# Side-chain replacements in a minibinder for a TetR family regulator

The surface covered by the binder was a mostly helical patch on a TetR family transcriptional regulator from the Terrabacteria group. It combined an alanine-rich stretch with larger aliphatic and aromatic side chains and a scattering of polar ones. The starting design was a 65-residue minibinder with three helices.

Target sequence: MAEVDTTAQPRERILRAATELLAEGGREAVSTRAVSAAAGVQAQTIYRHFGDMQGLLDEVARQGYAAYLAAKRAQDEGGDPVAQLRRGWDMHVSFGLANPALYRLLYTEPRPGQQFAVAGEAHQVLLRLVERAAEAGRLRTGVEAAAAAIHSSGMGVTLTLIAAQADGRLAHYEGLSDTVREAVLASVLVPGDDAAGPDPQVHRAAVHAVALKTLMRDGVRSLTSGERTLLGEWLDRIAAEDGRADGAAGRRPAT

Starting binder: MKFSDDNDDDSEELEKVIEEVEAALEKSPNPFARSNFPIFLKHNPDMSKKSLIKGLKAMLKVIKS

Every structure and effect described here came from computational prediction, and none was measured.

In the starting model, binder helix 2 placed F32 among target T19, L22, A23, V60, N99 and L102, while binder I39 and H43 lay against target M91 and S94. Binder helix 3 covered target A66, A67, A70, A71 and A74. Each candidate was made from, and compared with, the best design so far, called the current lead.

## P29G/A33E

The bottom line on P29G/A33E was improved predicted binding. Binder P29, in the loop before helix 2, had rested on target R16, whereas glycine made no steady contact. Binder E33 only grazed target Q63 and G64, as alanine had. Nearby, binder N30 lost its contacts, F32 gained target G64, and binder N36 gained target F95 and a hydrogen bond to target N99. A more flexible loop may have let helix 2 settle differently, but neither replacement was tested alone. Both were carried forward.

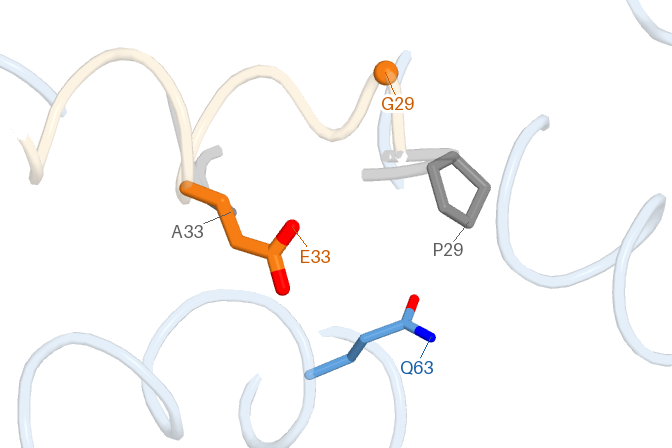
P29G/A33E near target Q63, with the old binder laid onto the new pose; close-ups show old side chains in gray, new ones in orange and target residues in blue. Dashes in these pictures mark polar contacts in a single prediction; the text goes by what most predictions agree on, which may be fewer bonds.

## I39L/H43M

The I39L/H43M variant was predicted to bind less tightly than the current lead. In helix 2, binder I39 had touched target S94 and A98, and leucine instead met target Y68, S94 and F95. Methionine preserved the histidine's packing against target D90, M91 and S94 but not its hydrogen bond to the serine. The salt bridge from binder K54 to target E77 also disappeared. These polar losses may have outweighed the new packing, and the pair was dropped.

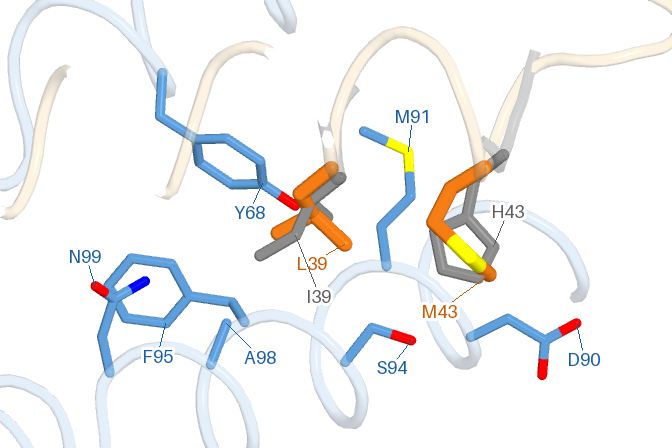
I39L/H43M beside target Y68, D90, M91, S94 and F95.

## H43F/M47L

After H43F/M47L, the modelled binder held the target more loosely than the current lead did. Phenylalanine kept the histidine's packing partners and made a backbone hydrogen bond to target R87, but its nonpolar ring could not preserve the bond to target S94. In the following loop, binder M47 had spanned target Q75 and R87, while the shorter leucine reached only Q75. Binder K54 traded its salt bridge for a hydrogen bond to the backbone of target A74. Neither replacement was kept.

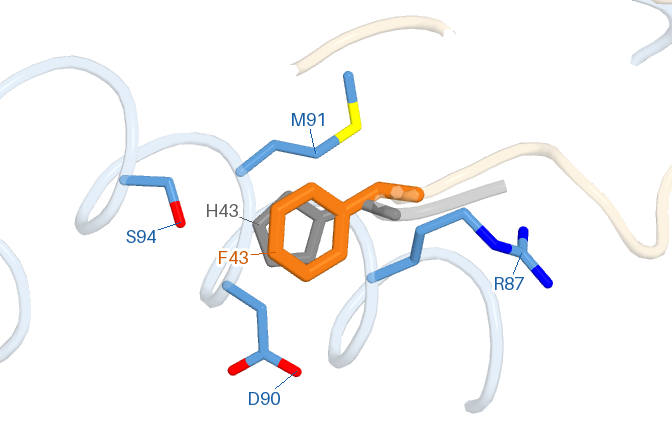
H43F with target R87, D90, M91 and S94.

## I39N/L52Y/K54I

I39N/L52Y/K54I gave a far worse predicted binder. The candidate could not be placed reliably on the target, so only the old contacts offered clues. Asparagine put a polar amide where binder I39 had packed against target S94 and A98, and K54I removed the charge that paired with target E77. Binder L52, in helix 3, had only brushed target Q75. Any of the replacements could have contributed, and all were discarded.

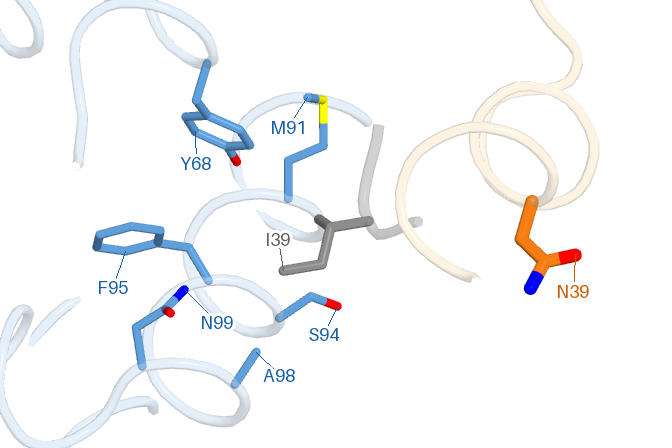
I39N laid onto the earlier pose, near target Y68, S94, F95 and A98.

## H43Y/M47L

For H43Y/M47L, the result was poorer predicted binding. Tyrosine retained both the histidine's packing and its hydrogen bond to target S94, so loss of that bond could not explain every setback at binder position 43. As before, binder L47 missed target R87, and the salt bridge from binder K54 to target E77 was absent. The shared M47L was a plausible cause, though so was a larger ring at position 43. The current lead stayed.

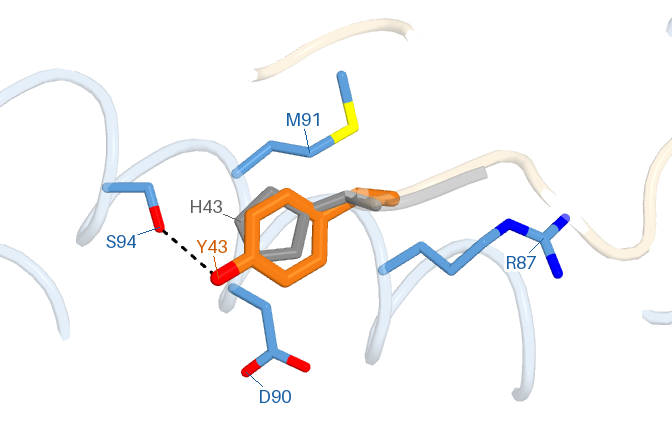
H43Y beside target R87, D90, M91 and S94.

## I39N/F40Q/M59Y

Taken as a whole, I39N/F40Q/M59Y was expected to bind far less tightly than the current lead. No dependable binding position emerged. Binder I39 and F40 had formed a hydrophobic stretch of helix 2, with the ring against target A71, Q75 and M91, and amides were probably costly to bury there. Tyrosine may also have fitted poorly where flexible binder M59 had lain over target A67 and A71. The set was dropped.

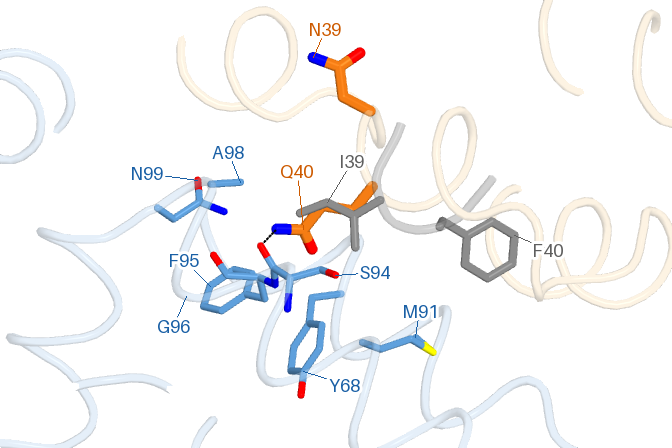
I39N/F40Q with target Y68, M91, S94 and F95.

## E33K/K42R/M47E

After E33K/K42R/M47E, the predicted hold on the target was far looser than the current lead's. The binder's placement became uncertain. E33K reversed a charge near target Q63 and G64, while K42R conserved one at a position without steady contact. Glutamate replaced the methionine that had packed against target Q75 and R87. An acid near arginine might look attractive, but the old contacts did not reveal which replacement did the damage. None was retained.

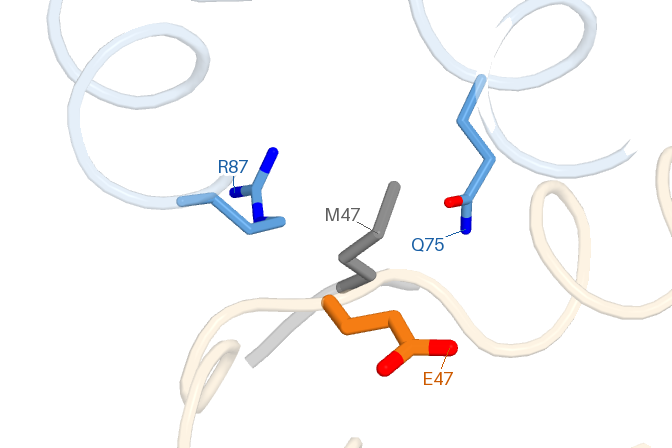
M47E laid onto the earlier pose, beside target Q75 and R87.

## K42E/M47Q

K42E/M47Q made a better predicted binder. Binder position 42 still had no steady partner. Glutamine, neutral and similar to methionine in length, stayed against target R87 but left target Q75, which now formed a hydrogen bond with binder S51. Binder I39 also gained contact with target Y68. The benefit could have come from this rearrangement, the charge reversal at position 42, or both. This candidate became the current lead.

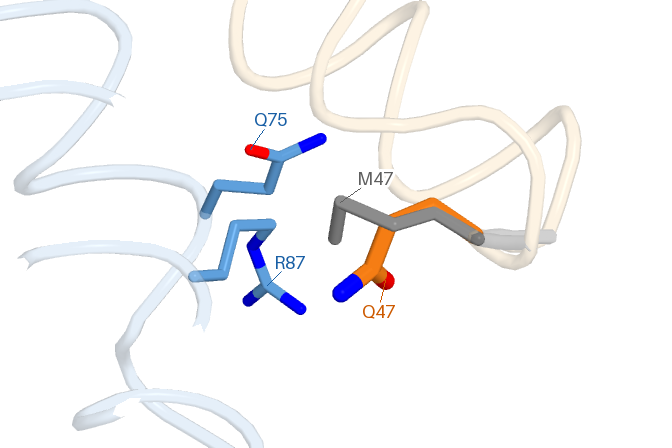
M47Q with target Q75 and R87.

## I39W/I63M

The verdict on I39W/I63M was much poorer predicted binding. No reliable complex was obtained. Binder I39 had fitted against target Y68 and S94, where a bulky indole may have lacked room. Binder I63, near the end of helix 3, had covered target A67, and the effect of methionine there could not be separated out. Both replacements were discarded.

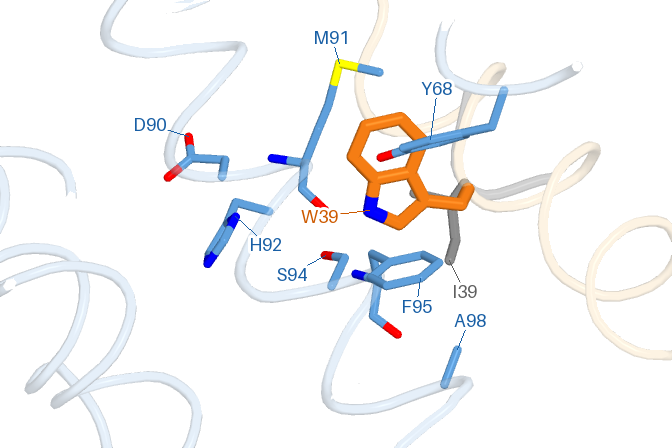
I39W laid onto the earlier pose, among target Y68, M91, S94 and F95.

## N36A/K49N/I53T

The N36A/K49N/I53T variant was predicted to bind about as tightly as the current lead. Binder N36, in helix 2, had hydrogen-bonded to target N99 and the backbone of target G64. Alanine gave up those bonds and packed against target A67 and Y68, while binder I39 shifted from target Y68 to M91 and F95. New nonpolar contact may have offset the lost bonds. Binder positions 49 and 53 made no steady contact before or after. The current lead was unchanged.

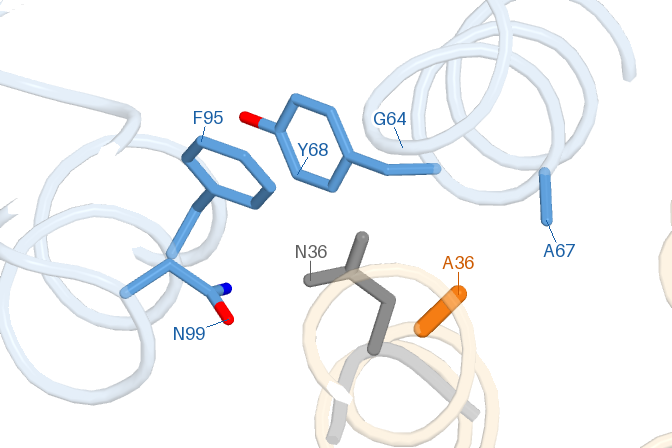
N36A among target G64, A67, Y68, F95 and N99.

## F32L/I39R/A58I

After F32L/I39R/A58I, the binder was expected to hold on far more loosely than the current lead. Its position on the target was unresolved. Binder F32 had filled a largely hydrophobic site formed by target T19, L22, A23, G64, N99 and L102, which leucine would probably fill less completely. Arginine brought charge into the packing at binder position 39, and isoleucine added bulk where binder A58 met target A70. Each was a plausible liability, and none was kept.

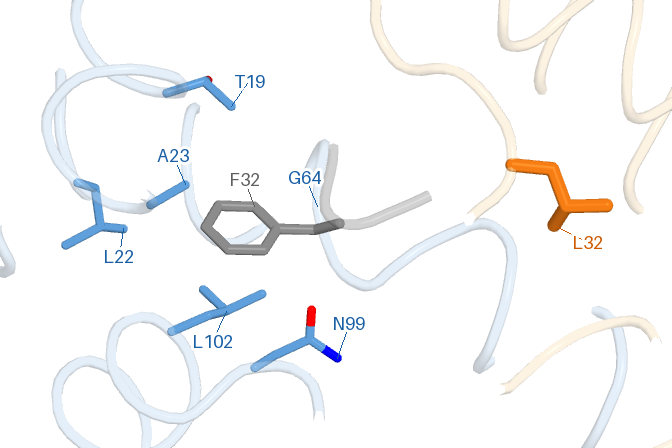
F32L laid onto the earlier pose, among target T19, L22, A23, G64, N99 and L102.

## F40D/M59F

F40D/M59F produced a far worse binder in the prediction. The new contacts could not be assigned with confidence. Aspartate put a short, charged group where the binder's ring had covered target A71, Q75 and M91, probably sacrificing packing and resisting burial. At binder position 59, a rigid ring may have followed target A67 and A71 less easily than methionine. The pair was dropped.

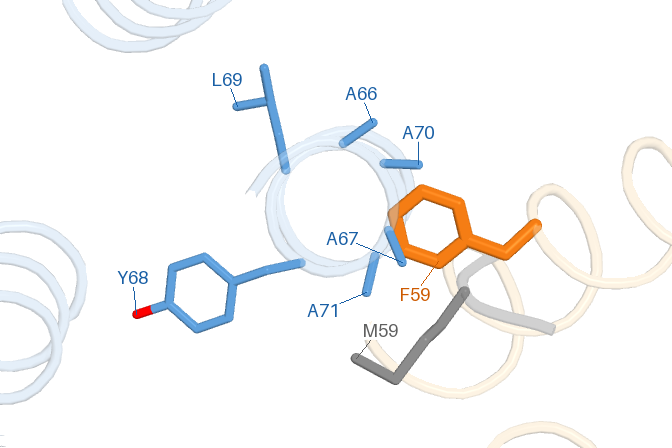
M59F laid onto the earlier pose, beside target A67, A70 and A71.

## Q47Y/L52T

The bottom line on Q47Y/L52T was essentially unaffected predicted binding. Tyrosine lost the glutamine's contact with target R87, and threonine, like leucine, only skimmed target Q75. Binder S51 gained a hydrogen bond to the backbone of target D76, while binder K54 lost its salt bridge to target E77. This suggested that neither the bridge nor contact from binder position 47 was indispensable. The current lead stayed.

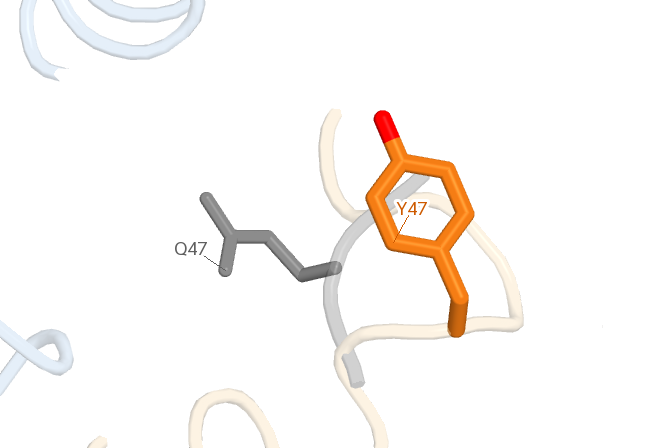
Q47Y with the old binder laid onto the new pose and no target residue close enough to draw.

## N7D/N36A/P45A

Taken together, N7D/N36A/P45A was predicted to bind more tightly than the current lead. Binder A36 again exchanged hydrogen bonds for packing against target A67 and Y68, and binder I39 added target M91 and F95, this time keeping Y68. Binder N44 gained target R87, although binder F40 and S51 lost target Q75.

Neither binder position 7, in helix 1, nor loop position 45 touched the target steadily. Because N36A had also appeared in a neutral candidate, it could not take the credit alone. Removing the proline may have helped neighbouring N44 reach the target. All three were carried forward.

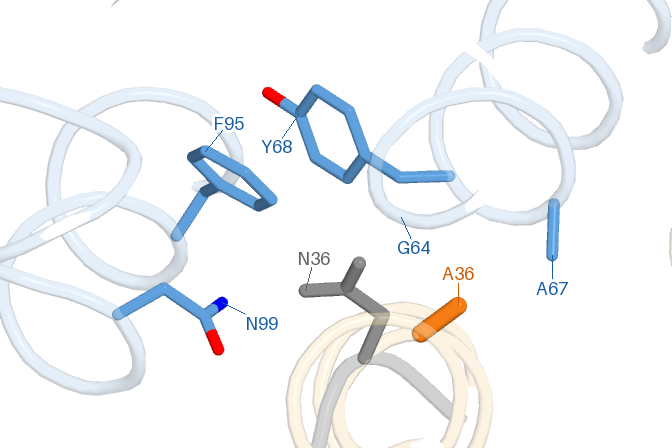
N36A beside target G64, A67, Y68, F95 and N99.

## F40Y/L52I/K64E

After F40Y/L52I/K64E, the modelled binder held on about as tightly as the current lead. Tyrosine lay against target A71 just as phenylalanine had, suggesting room for a hydroxyl but no clear use for it. Binder positions 52 and 64, in helix 3, had no steady target partners in either form. The set was not adopted.

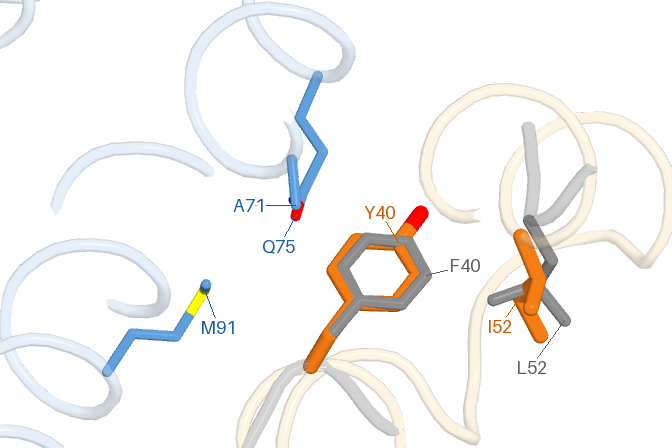
F40Y/L52I with target A71, Q75 and M91.

## E33D/F40W/I63V

E33D/F40W/I63V yielded a far worse predicted binder. Tryptophan kept target A71 and added M91, but the smaller valine scarcely reached target A67, which binder I63 had covered. Binder D33 remained at the fringe of the interface, and binder N30 lost the hydrogen bond it made to target Q63 in the current lead. The larger ring may have disturbed the fit while valine weakened it, though these modest contact changes did not explain so large a drop. The candidate was discarded.

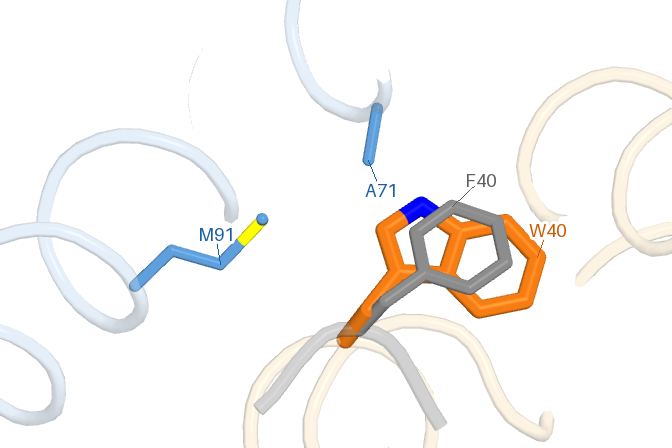
F40W beside target A71 and M91.

## D9E/E12A/L25V

For D9E/E12A/L25V, predicted binding was about the same. The replacements lengthened one acidic side chain, removed another and shortened a hydrophobic one, all in binder helix 1. None of these positions had steady target contact before or after, consistent with the neutral result. They were not carried forward.

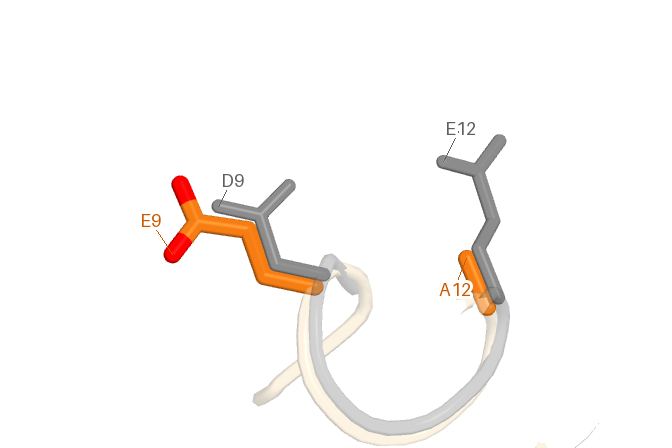
D9E/E12A, with no target residue close enough to draw.

## N7D/P29G/A33E/N36A/K42E/P45A/M47Q

The best design combined P29G/A33E, K42E/M47Q and N7D/N36A/P45A. It was predicted to bind far better than the starting design, with a confidently modelled interface.

Final binder: MKFSDDDDDDSEELEKVIEEVEAALEKSGNPFERSAFPIFLEHNADQSKKSLIKGLKAMLKVIKS

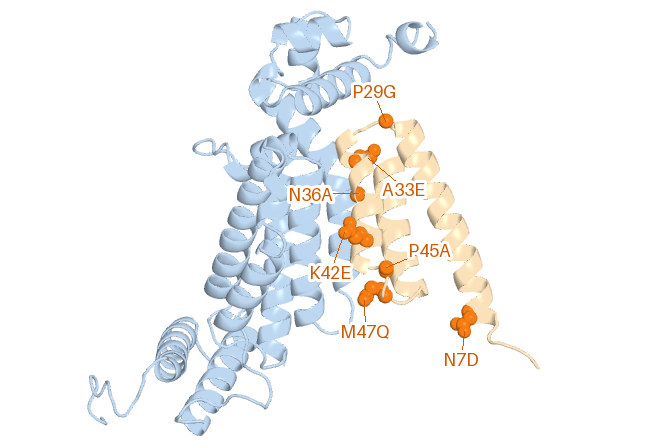
The whole final complex, with the target in pale blue, the binder in pale orange and side chains that differ from the start as orange spheres.

## What the predictions favored

The predictions favored a largely hydrophobic face on binder helix 2: phenylalanine at 32 against the site around target L22 and L102, isoleucine at 39 against target Y68, M91, S94 and F95, and phenylalanine or tyrosine at 40 over target A71. Alanine sufficed at binder position 36. On helix 3, small A58 and aliphatic M59, V62 and I63 covered target A66, A67 and A70.

Polar contacts completed the interface, with binder N30, S35 and H43 hydrogen-bonding to target Q63, N99 and S94, respectively. Binder N44 and Q47 rested against target R87, and binder K54 paired with target E77. The favored design also lacked the prolines at binder loop positions 29 and 45.

The predictions argued against replacing binder F32, I39 or H43, against an amide, acid or tryptophan at position 40, and against aromatic rings at 59. All of these were tried alongside other replacements, so each caution was an inference from combinations.